# Designing a nanobody against a penicillin-binding transpeptidase domain

Target, an Actinomycetes penicillin-binding transpeptidase domain protein: MVEGLRGMMRDVVTSGTATRIADQGEIYGKTGEAEVDGGSHAWFVGYRGDIAFATLVVRGGSSDNAVAVTRDMFVALPEGY

Starting nanobody, numbered sequentially: EVQLVESGGGLVQPGGSLRLSCAASGGQMNYVPDGWFRQAPGKEREFVAAIGMDLLWIAYADSVKGRFTISADNSKNTAYLQMNSLKPEDTAVYYCAKVAQGRDEDWGQGTLVTVSS

Backbone model:
Amino acid sequence: MVEGLRGMMRDVVTSGTATRIADQGEIYGKTGEAEVDGGSHAWFVGYRGDIAFATLVVRGGSSDNAVAVTRDMFVALPEGY
Amino acid sequence: EVQLVESGGGLVQPGGSLRLSCAASGGQMNYVPDGWFRQAPGKEREFVAAIGMDLLWIAYADSVKGRFTISADNSKNTAYLQMNSLKPEDTAVYYCAKVAQGRDEDWGQGTLVTVSS
């Protein structure tokens, strides 16, 4: 059960909707888009090792935009984290 | 040049709460610290929490998720860490930082949090 979900969340990064962040280590996650009047919110939630994250881009359209914001977060972390 | 000053540490019993503050000074009105790290005696510094400058993202270490809440007040150039349900394992010197700098030289002096009965 847990291994199946973990594998699907890994696939999101290695071959699915979040490949943009694949160069930031062993990331697991799930993307989504929530439709709203005149657009959609974009989100990406997940973890890398002991770091859990959640990103929401209000009216961000494609979930790829939430993945890009999350990638920028990991790029900005100090070396070793 | 910006200086970061942590405050709010102290001695607290397990299950208790503390709120840490990190104030930035040095002439930059829009400089807001956005990350917290900690170092327990004899251990390497570890990530605790961070929040994006535009509030688009939040990240927590698994060990504090659900218990700690990071926030920021841009009008005061201040970041906060609300620590609830504290455990002895949370005992450490807590440091704030501006994560987006990509360097680790801009740490403050830290504030000591001791969780002990």

All structures and binding outcomes here are computed predictions, not measurements.

## Round 1

Binder Leu56 and Ile58 in CDR2 form backbone hydrogen bonds with target Leu56 and Ala54, while CDR3's Gly102 has no steady contact. What does p.Leu56Pro + p.Ile58Pro + p.Gly102Asp do?

Prediction: The combination is deleterious, and no reliable pose emerges. Proline lacks a backbone NH, so it probably disrupts pairing with the target's strand.

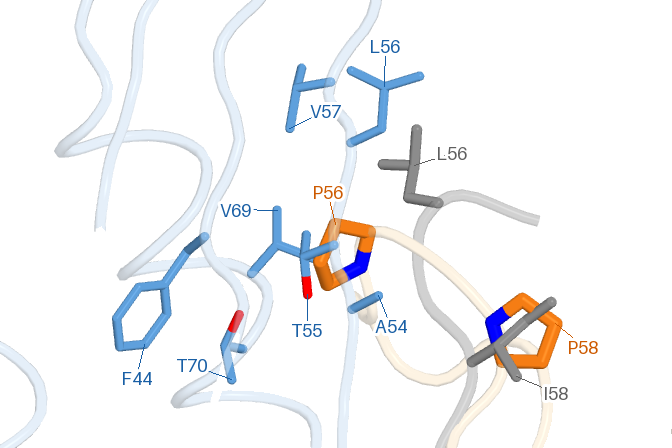
p.Leu56Pro and p.Ile58Pro near target Ala54 and Leu56, with old side chains gray, new ones orange and target residues blue. Dashes in these pictures mark polar contacts in a single prediction; the text follows the consensus of the predictions, so the two can differ.

## Round 2

CDR3's Glu105 has no lasting target contact. How does p.Glu105Trp fare?

Prediction: It is beneficial and becomes the incumbent. Trp105 hydrogen-bonds to target Ala76's backbone and packs against Ala76, Leu77 and Pro78, which binder Trp107 now also touches. Covering this nonpolar patch apparently outweighs a few contacts lost elsewhere.

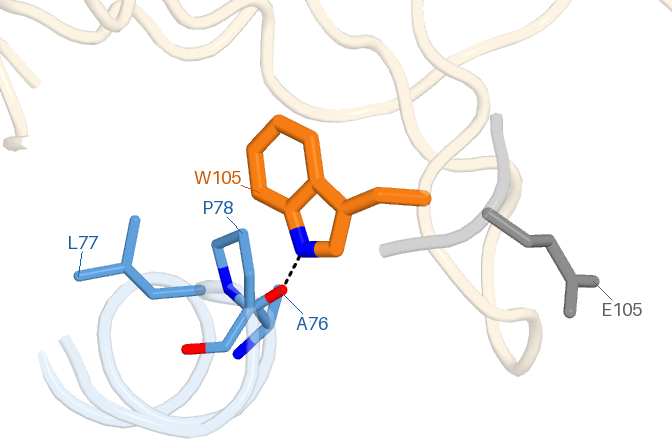
p.Glu105Trp beside target Ala76, Leu77 and Pro78.

## Round 3

Binder Leu56 pairs with the target strand, Ala59 touches target Phe53, and Trp105 covers target Ala76 to Pro78. What follows from p.Leu56Ser + p.Ala59Met + p.Trp105Ala?

Prediction: The set is strongly deleterious, leaving no credible complex. Losing the tryptophan ring is a plausible cause, though the other changes may contribute.

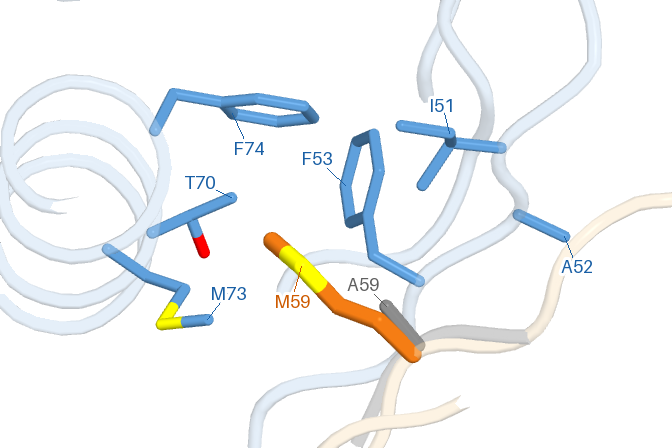
p.Ala59Met near target Phe53 and Met73.

## Round 4

Binder Ile58 bonds to target Ala54 through its backbone. Does p.Ile58Ser matter?

Prediction: This single change is strongly deleterious, with no dependable pose. Serine could make the same bond, so isoleucine's β-branched side chain may help keep the strand extended.

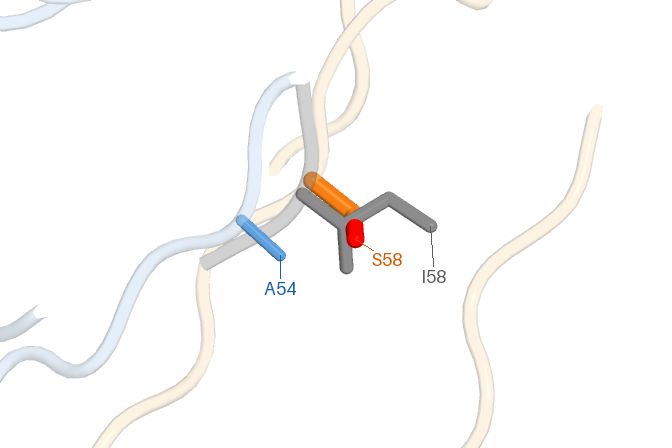
p.Ile58Ser opposite target Ala54.

## Round 5

Binder Leu56 and Ile58 still pair with target Leu56 and Ala54. What about p.Leu56Gly + p.Ile58Thr?

Prediction: The pair is severely deleterious, and placement becomes uncertain. Threonine retains β-branching, so flexible glycine may be what loosens the strand.

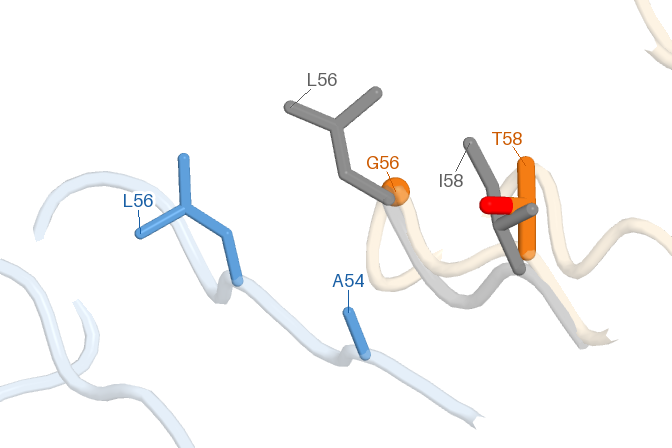
p.Leu56Gly and p.Ile58Thr opposite target Leu56 and Ala54.

## Round 6

Neither Gly102 nor Arg103 in CDR3 consistently reaches the target. What comes of p.Gly102Pro + p.Arg103Lys?

Prediction: A beneficial result makes this the incumbent. Lys103 hydrogen-bonds to the backbone of target Phe74, Val75, Ala76 and Leu77, while Pro102 grazes Val75 and Ala76. Lysine's positive charge probably suits the exposed carbonyls ending this helix, and proline may steady the loop.

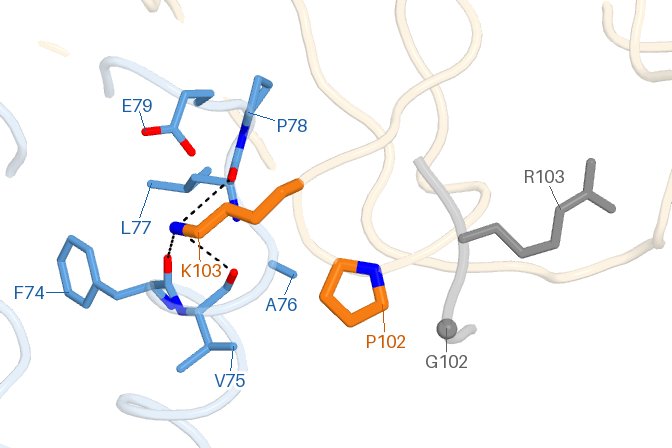
p.Gly102Pro and p.Arg103Lys beside target Phe74 to Glu79.

## Round 7

Binder Val99 and Pro102 brush target Ala76, and Lys103 caps that helix. How does p.Val99Ile + p.Pro102Gly + p.Lys103Glu compare?

Prediction: It is strongly deleterious. Ile99 still brushes target Ala76, but Gly102 and Glu103 lose steady contact. A negative charge likely suits the helix's carbonyl end poorly.

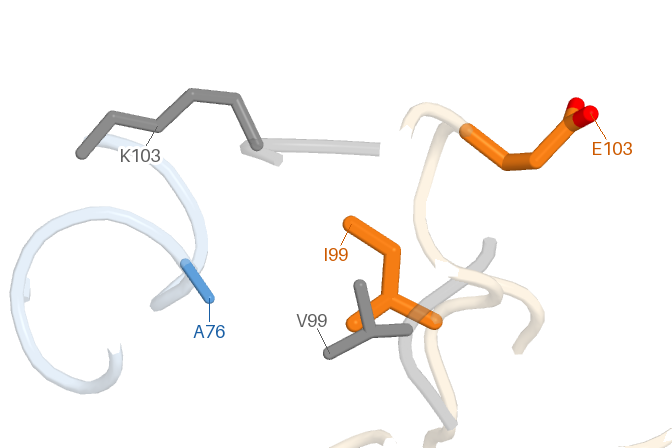
p.Lys103Glu and p.Val99Ile near target Ala76.

## Round 8

In CDR1, Pro33 grazes target Ala76 and Asp34 has no steady partner; CDR2's Trp57 rests on target Met73. What does p.Pro33Ile + p.Asp34Trp + p.Trp57Asn bring?

Prediction: The trio is beneficial and is carried forward. Asn57 hydrogen-bonds to target Thr55 and packs against Thr55, Val69 and Met73. Binder Ile33 and Ala50 now meet Met73, and binder Phe47 meets target Leu77; Trp34 makes no steady contact. A closer fit around Met73 may explain the gain, though no change is isolated.

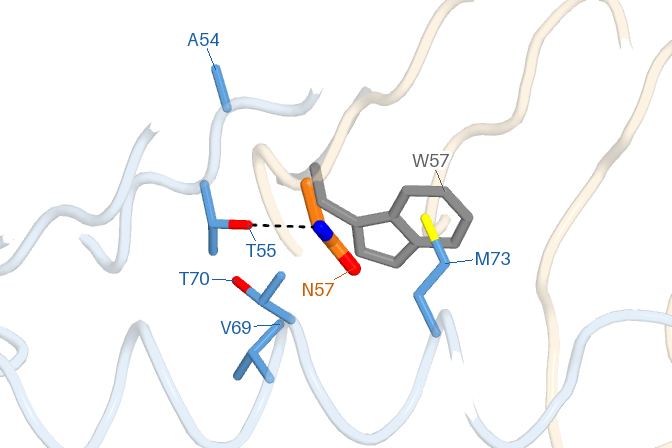
p.Trp57Asn among target Thr55, Val69 and Met73.

## Round 9

Binder Ala50 touches target Met73, Ala59 touches target Phe53, and Pro102 skims the helix end. What happens with p.Ala50Ile + p.Ala59Tyr + p.Pro102Phe?

Prediction: These changes are heavily deleterious, yielding no trustworthy pose. All three add bulk, which may crowd the interface.

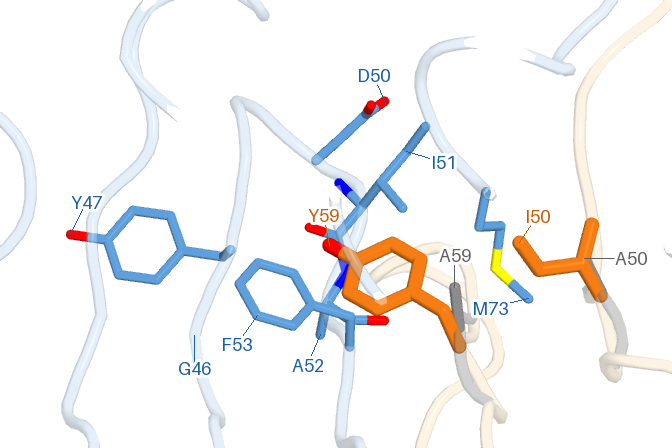
p.Ala59Tyr and p.Ala50Ile near target Phe53 and Met73.

## Round 10

CDR1's Tyr31 bonds to target Asp72's backbone and packs against Ala76. With binder Ala59 on target Phe53 and Pro102 by the helix end, how does p.Tyr31Arg + p.Ala59Leu + p.Pro102Asn fare?

Prediction: The outcome is deleterious. Leu59 reaches target Ile51, Phe53, Met73, Phe74 and Leu77, but Arg31 and Asn102 make no steady contact, and binder Phe47, Ala50 and Lys103 each lose an interaction. Leucine may fill its pocket at its neighbours' expense.

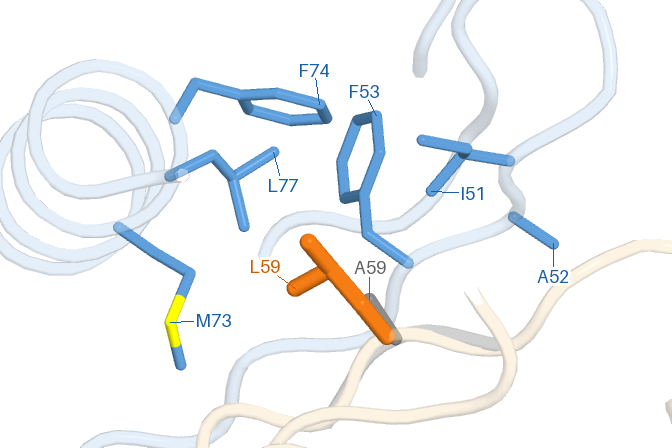
p.Ala59Leu among target Ile51, Phe53, Met73, Phe74 and Leu77.

## Round 11

CDR2's Gly52 lightly touches target Met73, and Ile58 pairs with target Ala54. What does p.Gly52Asn + p.Ile58Thr do?

Prediction: The effect is neutral, so the incumbent stays. Both contacts persist. Threonine's tolerance here fits the idea that position 58 favors β-branching.

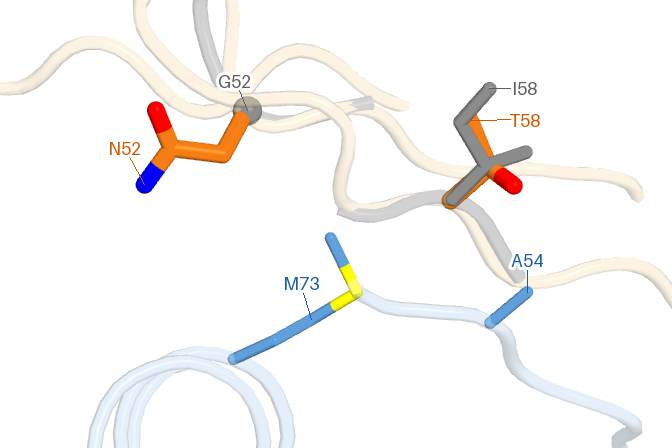
p.Ile58Thr and p.Gly52Asn near target Ala54 and Met73.

## Round 12

Binder Trp105 covers target Ala76 to Pro78 and bonds to Ala76's backbone. What is the effect of p.Trp105Phe?

Prediction: It is strongly deleterious, without a convincing pose. Phenylalanine is smaller and lacks the indole NH, suggesting that ring size, hydrogen bonding or both matter.

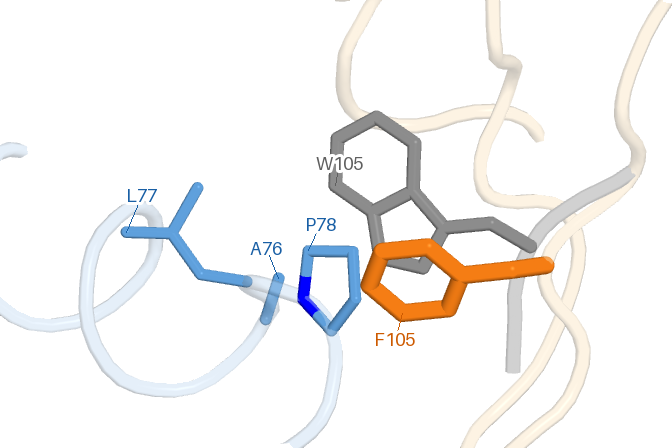
p.Trp105Phe beside target Ala76, Leu77 and Pro78.

## Round 13

Binder Ile33 lies against target Met73, and Ile58 pairs with target Ala54. What follows from p.Ile33Pro + p.Ile58Pro?

Prediction: Together they are severely deleterious, and no pose is reliable. Earlier designs docked with Pro33, so strand disruption by Pro58 is the likelier cause.

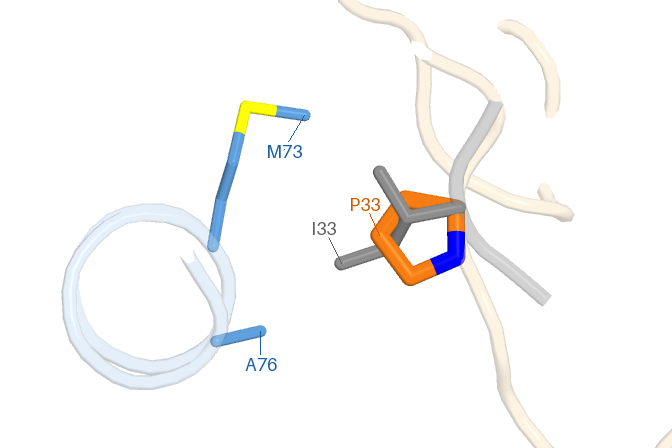
p.Ile33Pro near target Met73 and Ala76.

## Round 14

CDR2's Ile51 grazes target Met73, while Lys103 bonds to the backbone of target Val75 to Leu77. What about p.Ile51Pro + p.Lys103Val?

Prediction: A strongly deleterious result leaves the docking unresolved. Valine's side chain cannot cap the helix, and proline may distort the binder's own strand.

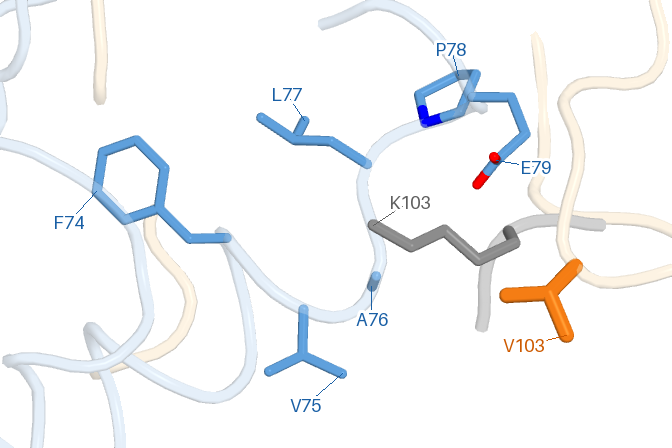
p.Lys103Val beside target Phe74 to Glu79.

## Round 15

Binder Leu56 pairs with and packs against target Leu56, and Trp105 covers target Ala76 to Pro78. How does p.Leu56Met + p.Trp105Lys compare?

Prediction: It is markedly deleterious, giving no credible pose. Methionine resembles leucine, so trading the broad ring for a charged chain probably matters more.

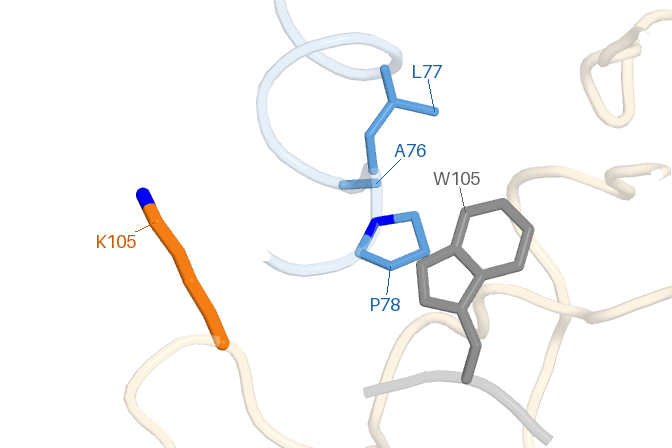
p.Trp105Lys beside target Ala76, Leu77 and Pro78.

## Round 16

Binder Tyr31 contacts target Asp72 and Ala76, Leu56 pairs with the target strand, and Asn57 bonds to target Thr55. What comes of p.Tyr31Thr + p.Leu56Ile + p.Asn57Ser?

Prediction: The set is neutral and is not kept. Ile56 preserves the pairing and Ser57 the bond to target Thr55. Binder Thr31, Phe47 and Ala50 lose contacts, perhaps offset by Ile56 and Met53 reaching target Val69.

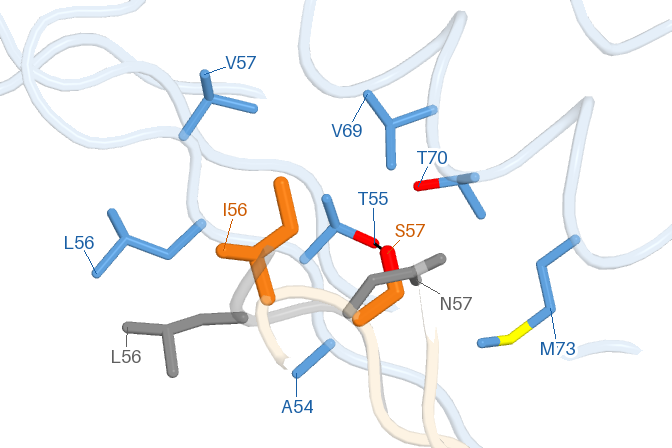
p.Asn57Ser and p.Leu56Ile near target Thr55, Leu56 and Val69.

## Round 17

CDR3's Gln101 has no steady target partner. Does p.Gln101Arg matter?

Prediction: It is neutral, and the incumbent stands. Arg101 also finds no partner, probably because it lies outside the interface.

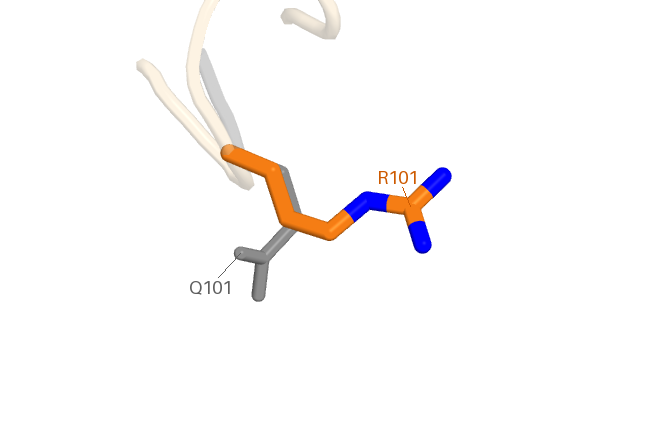
p.Gln101Arg, with no target residue close enough to be drawn.

## What the predictions favor

The best design comes from round 8 and carries p.Pro33Ile + p.Asp34Trp + p.Trp57Asn + p.Gly102Pro + p.Arg103Lys + p.Glu105Trp. It is predicted to bind far better than the start, with moderate confidence in its interface.

Its sequence: EVQLVESGGGLVQPGGSLRLSCAASGGQMNYVIWGWFRQAPGKEREFVAAIGMDLLNIAYADSVKGRFTISADNSKNTAYLQMNSLKPEDTAVYYCAKVAQPKDWDWGQGTLVTVSS

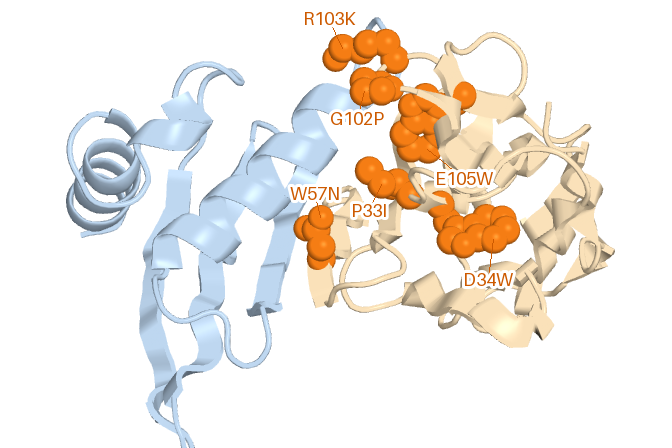
The final complex, with the target pale blue, the binder pale orange and side chains that differ from the start as orange spheres.

The predictions favor an unbroken binder strand, with positions 56, 58, 60 and 62 pairing with target Leu56, Ala54, Ala52 and Asp50. Leucine or isoleucine suits 56, a β-branched residue suits 58, and a small polar residue at 57 can bond to target Thr55. Around target Met73 and Phe53, the best design uses Ile33 and keeps positions 50 and 59 small.

At the target's helix end, the models prefer Lys103, alongside Pro102, to meet the backbone carbonyls, and Trp105 to cover Ala76 to Pro78. Framework Phe37, Arg45 and Phe47, never varied, hold target Tyr81.

They disfavor serine at binder position 58 and phenylalanine at 105. On evidence from combined changes, they also argue against proline or glycine in the pairing strand, extra bulk at 50 and 59, and an acidic or nonpolar residue at 103.